The target was the PINc domain of the endoribonuclease Nob1 from Archaeoglobus fulgidus. The site was a stretch of helices and neighbouring loops, with a mixture of hydrophobic and charged side chains, and the binder was a nanobody. None of these designs was made or assayed, so all structures and binding effects are predictions.

Target sequence: EVHVIDSSAIFQRKAVYRNMVTVPEVVAEILDEASALYFSVKNFRVEEASPESVEEVKEAARKTGDIHKLSDTDIKVLAKALDEIKKGNEVVLVTDDYAIQN

Starting nanobody: EVQLVESGGGLVQPGRSLTLSCAASGFTFSTATMGWYRQAPGKQRELVAAISTEGPNYADSVKGRFTISRDNAKNSIYLQMNSLRPEDTALYYCAKITPYIGSSGGYGIYIYWGQGTQVTVSS

Predicted complex (target, then binder):
Amino acid sequence: EVHVIDSSAIFQRKAVYRNMVTVPEVVAEILDEASALYFSVKNFRVEEASPESVEEVKEAARKTGDIHKLSDTDIKVLAKALDEIKKGNEVVLVTDDYAIQN
Amino acid sequence: EVQLVESGGGLVQPGRSLTLSCAASGFTFSTATMGWYRQAPGKQRELVAAISTEGPNYADSVKGRFTISRDNAKNSIYLQMNSLRPEDTALYYCAKITPYIGSSGGYGIYIYWGQGTQVTVSS
Repeated sequence: EVHVIDSSAIFQRKAVYRNMVTVPEVVAEILDEASALYFSVKNFRVEEASPESVEEVKEAARKTGDIHKLSDTDIKVLAKALDEIKKGNEVVLVTDDYAIQN
Repeated sequence: EVQLVESGGGLVQPGRSLTLSCAASGFTFSTATMGWYRQAPGKQRELVAAISTEGPNYADSVKGRFTISRDNAKNSIYLQMNSLRPEDTALYYCAKITPYIGSSGGYGIYIYWGQGTQVTVSS
């Protein structure tokens, strides 16, 4: 089981899972020293989302007219979750607003 | 409405081949990420193969033996299963792996499932 971590999980100190991954865009949002220290002592994997999964997310958002509702970071986090699913992992998306349904 | 209908399952002897089909409707097929999952009795459902616009991915246990393919003209995906083994016995599901954006700004991934087709590999 892979936990894909967004920025809110880091700021709220909720990134407490054994198998965690995030994207460079989330790391770039860590600007305060306390959050940076929290991040540095945890065993996060930091991996880019694949370009094909990024485009897939953007296309889904365009079809619904919802592309404006997602930050670039949100797009990358969701794309990374899609990457992990494509590899055959069970995925939990750790965010303020939602987890993977079904 | 997303509909996924699997076919082609059956009873086969070890070492033989079988092709599964999944007919899809209710969505733009050509850009969708599709996959085959399987669930053996008493085990968790696991991904076997996925196919996106950038090509296929496979579980390690089936690499070299199984091939996923897509026919956009028929709105269908296929799973060619060669060199079948008893451990491939499972209920096989077609899946649509779908990123979504909620109306309140939340986001996530939803998986639509077919009803499954049984593959049994036995002497």

Numbering runs sequentially along each chain and follows no antibody scheme. Each candidate carried one replacement in the nanobody and was compared with the working design, the best found up to that point.

Gly106Ser, in the CDR3 loop, gave a slight predicted gain. The glycine had grazed target Asp97, while the serine found no steady partner, so local contacts did not explain the result. Elsewhere, binder Thr28 gained a hydrogen bond to target Lys63. This candidate became the working design.

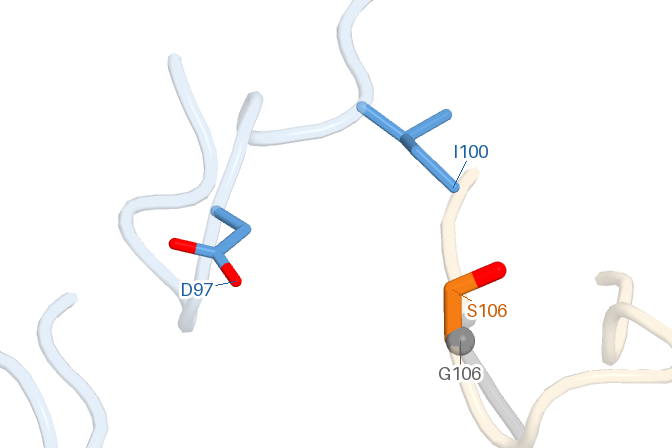
Gly106Ser near target Asp97 and Ile100, with the old side chain gray, the new one orange and target residues blue. Only one of the repeated predictions is pictured each time, with dashes for its possible hydrogen bonds; the text follows the consensus of the predictions, so the two can differ.

Tyr110Phe, also in CDR3, left the ranking about the same and was not kept. The tyrosine had brushed target Asn102, and the phenylalanine rested against target Gln101. The hydroxyl therefore seemed dispensable.

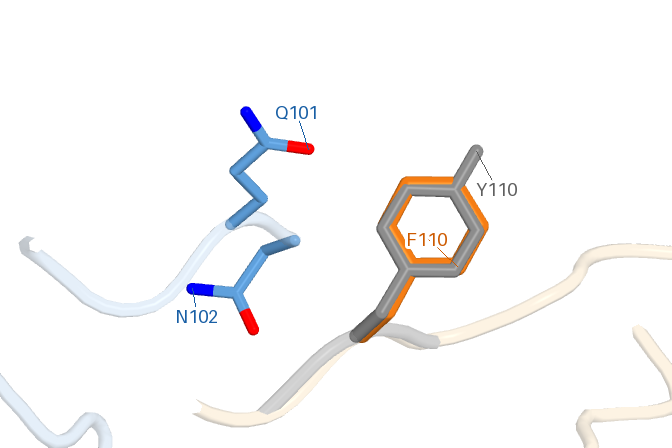
Tyr110Phe with target Gln101 and Asn102.

Tyr107Arg, in CDR3, ranked far lower. The tyrosine had hydrogen-bonded to target Asp6 and nestled among target Leu70, Asp74, Val77, Leu78, Leu93 and Thr95. With arginine, no reliable binding arrangement emerged. A flexible, charged side chain was probably a poor substitute for a ring among so many hydrophobic neighbours.

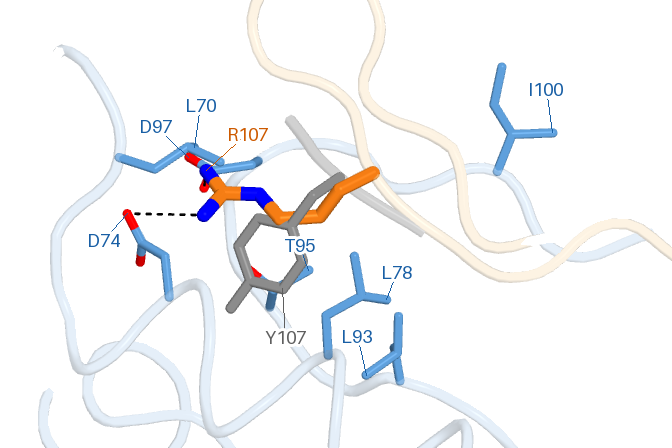
Tyr107Arg among target residues including Leu70, Asp74, Leu78 and Leu93.

Tyr100Met, in CDR3, was predicted to destabilize the complex. The tyrosine had leaned on target Ile100, whereas methionine only skimmed that residue and target Leu78. Looser contact with nothing to compensate locally may have been the cause, although contacts in CDR1 also shifted.

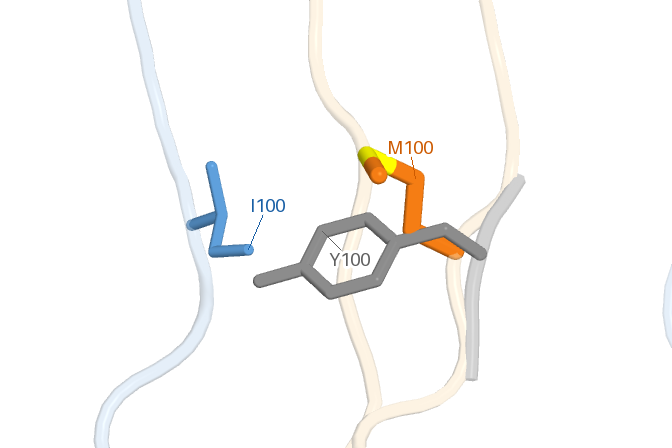
Tyr100Met beside target Ile100.

Thr98Val, in CDR3, brought a predicted loss. The threonine had no steady target contact, yet the valine candidate could not be placed with confidence. Contacts did not explain this; exchanging a hydroxyl for a methyl group may have disturbed the loop itself.

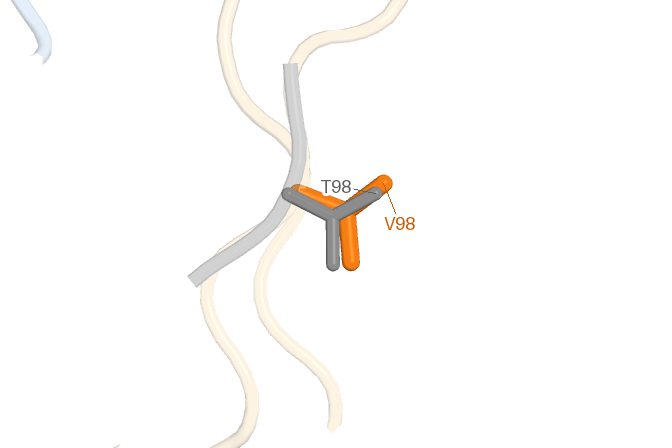
Thr98Val, with no target residue close enough to draw.

At the next position, Pro99Lys caused a large predicted loss. Proline had fitted against target Glu56, Val57, Leu78 and Leu82, and the lysine candidate had no dependable modelled fit. The replacement probably both removed a backbone restraint and brought charge to a mostly nonpolar patch.

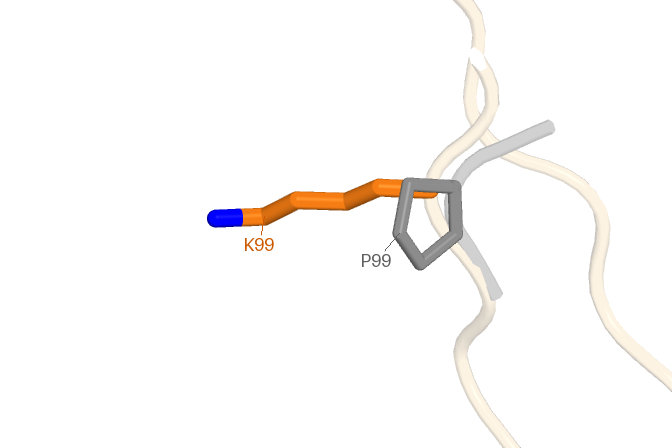
Pro99Lys, with the old binder laid onto the new pose and no target residue close enough to draw.

Tyr107Asn was predicted to destabilize the complex severely. The position of the nanobody became uncertain, leaving no new contacts to interpret. Asparagine can form hydrogen bonds, but presumably lacked the reach and broad surface that tyrosine had offered the target's leucines.

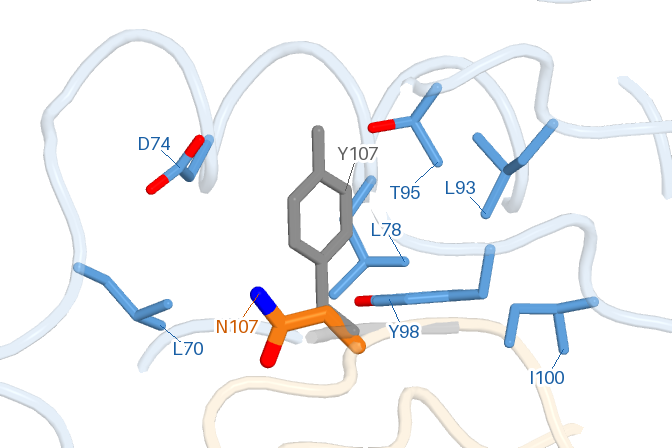
Tyr107Asn among target residues including Leu70, Leu78, Leu93 and Thr95.

Glu54Gly, in CDR2, ranked far higher. The glutamate had made a hydrogen bond to target Ser50 and a salt bridge to target Lys86, but it also lay close to the target's acidic Glu52 and Asp83. Glycine kept only a faint contact with Glu52. Relief from like-charge repulsion plausibly outweighed the lost bonds, though added backbone freedom could also have helped. The replacement was carried forward.

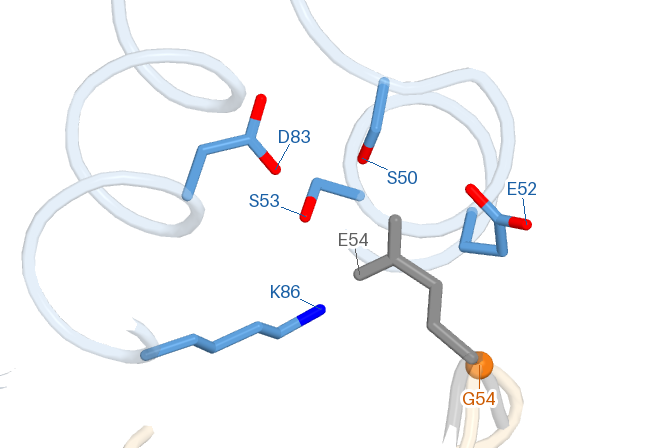
Glu54Gly with target Ser50, Glu52, Ser53, Asp83 and Lys86.

Ala50Val, also in CDR2, was predicted to stabilize the complex and joined the working design. Alanine had scarcely reached target Lys86, while the larger valine packed against it, probably using the hydrocarbon stem that carries lysine's charge. Two hydrogen bonds also appeared, from the backbone of binder Leu47 to target Glu90 and from binder Asn57 to the backbone of target Lys86.

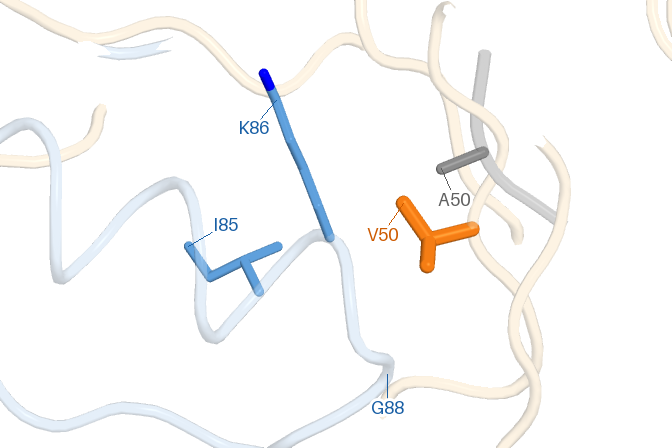
Ala50Val with target Ile85, Lys86 and Gly88.

Thr31Arg, in CDR1, produced no clear predicted change and was set aside. A marginal contact with target Glu56 gave way to a salt bridge with target Glu59. Such pairs often add little, because both charges give up favorable contact with water.

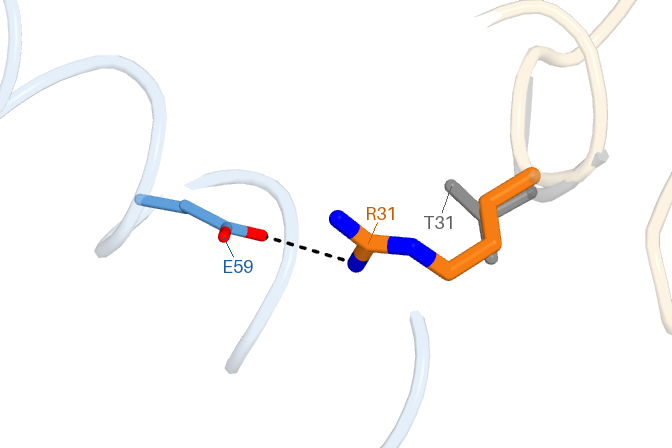
Thr31Arg beside target Glu59.

Ser103Tyr, in CDR3, ranked about level with the working design and was not adopted. The serine's backbone had hydrogen-bonded to target Lys69, while tyrosine made no lasting contact. That bond was either minor or offset by a new one from the backbone of binder Ile109 to target Gln101.

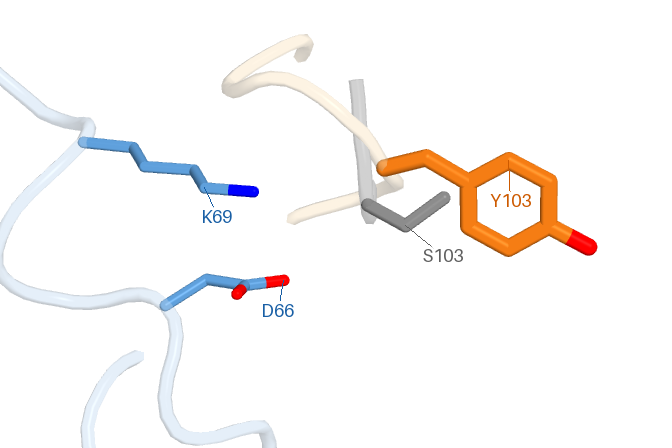
Ser103Tyr near target Asp66 and Lys69.

Ser103Gly made little difference to the ranking, so serine stayed. Glycine preserved the backbone hydrogen bond to target Lys69, which needed no side chain.

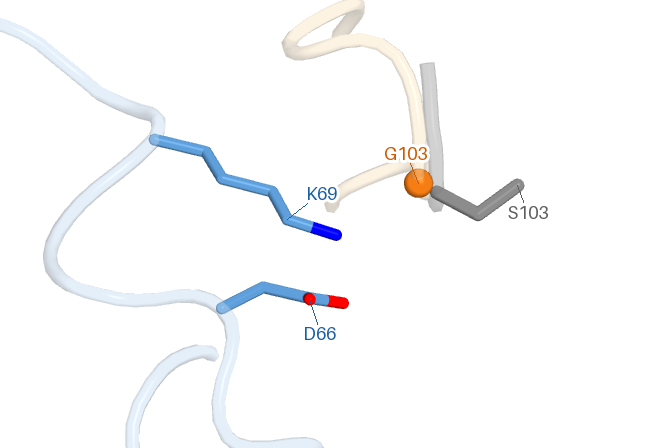
Ser103Gly near target Asp66 and Lys69.

Ser52Asp, in CDR2, was predicted to be roughly neutral and was not retained. Aspartate kept the serine's packing against target Lys86 and added a salt bridge to it. Binder Asn57, however, lost its packing on target Lys86 and Lys87, and binder Leu47 its bond to target Glu90, perhaps cancelling any benefit.

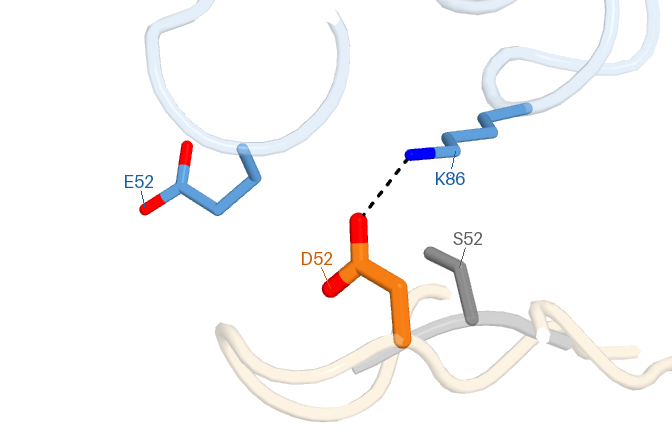
Ser52Asp with target Glu52 and Lys86.

Tyr100Asp gave neither a predicted gain nor a loss, and tyrosine remained. In this working design the ring only brushed target Leu78, whereas aspartate packed against target Tyr98 and hydrogen-bonded to it. That new partner may have supplied the compensation methionine had lacked, although the two were tried in different working designs.

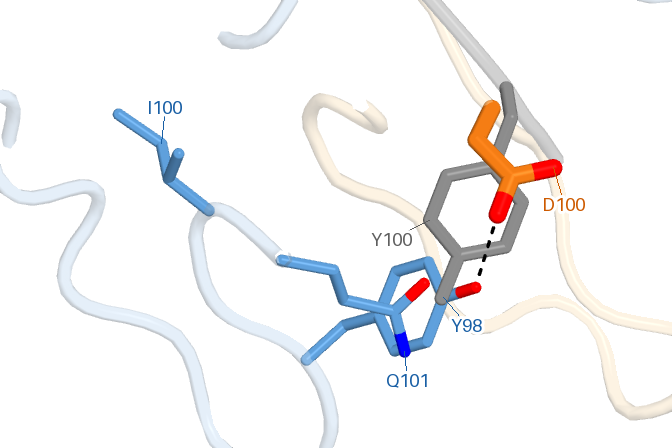
Tyr100Asp with target Tyr98, Ile100 and Gln101.

Ser106Gly, which reversed the first replacement, ranked about the same. Serine by then rested on target Asp97, and glycine lightly touched target Asp97, Tyr98 and Ala99. Serine was kept, but its small early advantage apparently depended on context.

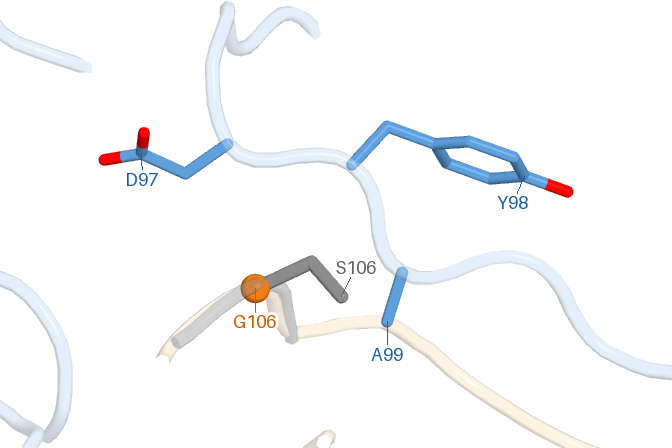
Ser106Gly with target Asp97, Tyr98 and Ala99.

Ile109Leu, in CDR3, ranked lower. Both isomers packed against target Leu78, Leu82 and Ile85, and leucine also reached target Ala81. Meanwhile, binder Pro99 and Tyr107 each lost some packing, but the same losses occurred in neutral candidates. The contacts thus gave no clear explanation; isoleucine's branching near the backbone may have suited the loop better.

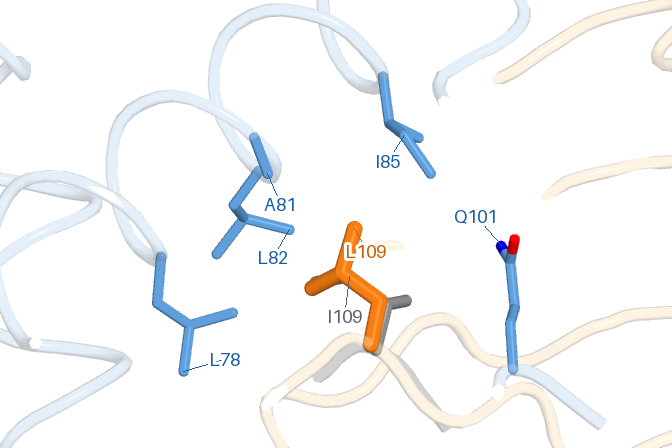
Ile109Leu with target Leu78, Ala81, Leu82, Ile85 and Gln101.

Ser106Arg left predicted stability essentially unchanged and was passed over. Where serine had simply touched target Asp97, arginine formed a salt bridge with it and lay against target Tyr98. Once again, an added charge pair did not lift the ranking.

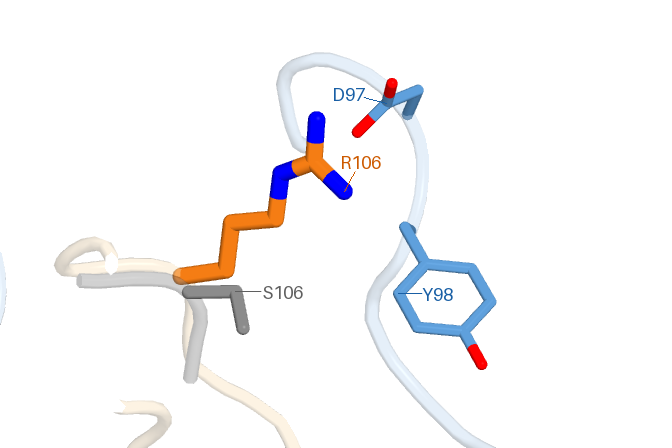
Ser106Arg with target Asp97 and Tyr98.

Tyr107Val led to a large predicted loss. Valine kept the contact with target Leu78 but lost the hydrogen bond to target Asp6 and the packing against target Leu70, Asp74, Leu93 and Thr95. Hydrophobic character alone appeared insufficient without tyrosine's length, ring and hydroxyl.

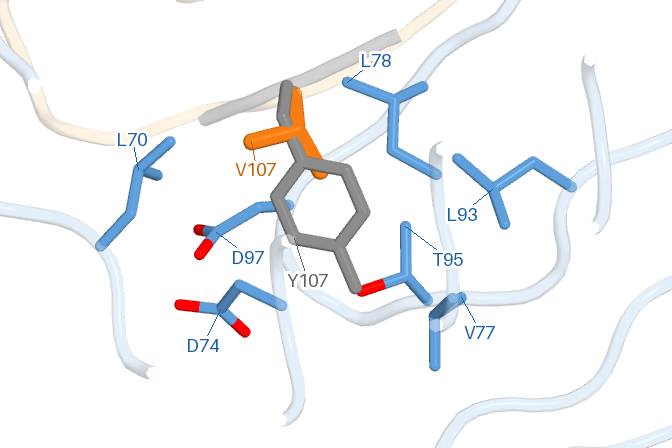
Tyr107Val among target residues including Leu70, Asp74, Leu78 and Leu93.

Ile111Phe, in CDR3, was predicted to destabilize the complex. Isoleucine had hardly met target Asn102, while phenylalanine made a backbone-to-backbone hydrogen bond with it and packed against target Gln101. Binder Asn57, Pro99 and Ser103 each lost a contact, however, so accommodating the ring may have cost more elsewhere than it gained locally.

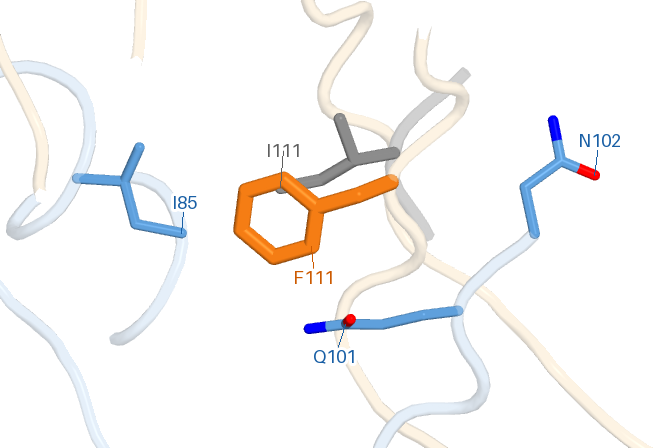
Ile111Phe with target Ile85, Gln101 and Asn102.

The best design overall combined Ala50Val, Glu54Gly and Gly106Ser. It ranked far higher than the starting nanobody, and its interface was predicted with moderate confidence.

Final nanobody: EVQLVESGGGLVQPGRSLTLSCAASGFTFSTATMGWYRQAPGKQRELVAVISTGGPNYADSVKGRFTISRDNAKNSIYLQMNSLRPEDTALYYCAKITPYIGSSGSYGIYIYWGQGTQVTVSS

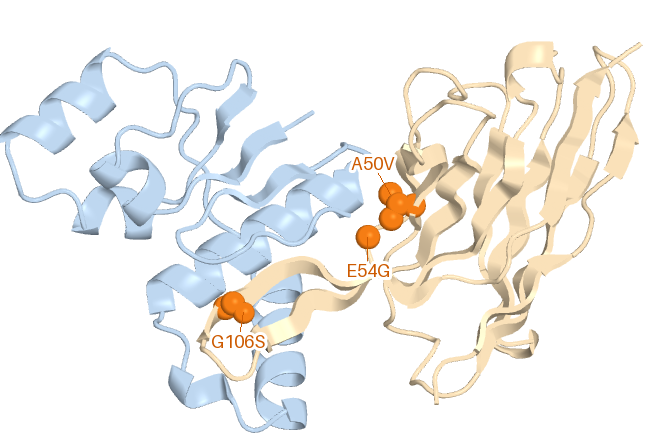
The whole final complex, with the target pale blue, the binder pale orange and the side chains that differ from the start as orange spheres.

Against this target, the predictions favored a CDR3 that covered the hydrophobic surface around target Leu70, Leu78, Leu82 and Ile85 with closely fitting side chains. In the binder, this meant tyrosine at 107, reaching target Asp6, proline at 99 and isoleucine at 109. Binder Ile97, Ile101 and framework Leu47 added packing, and Asn57 a hydrogen bond, though none of these was varied. In CDR2, the predictions preferred valine to alanine at 50, against target Lys86, and glycine to glutamate at 54, beside the target's acidic Glu52 and Asp83.

Binder positions 31, 52, 103, 106 and 110 tolerated the replacements tried, and new salt bridges brought no clear predicted gain. Position 100 accepted aspartate but ranked lower with methionine. The predictions also argued against valine at 98, leucine at 109 and phenylalanine at 111, and most strongly against lysine at 99 or giving up the aromatic side chain at 107.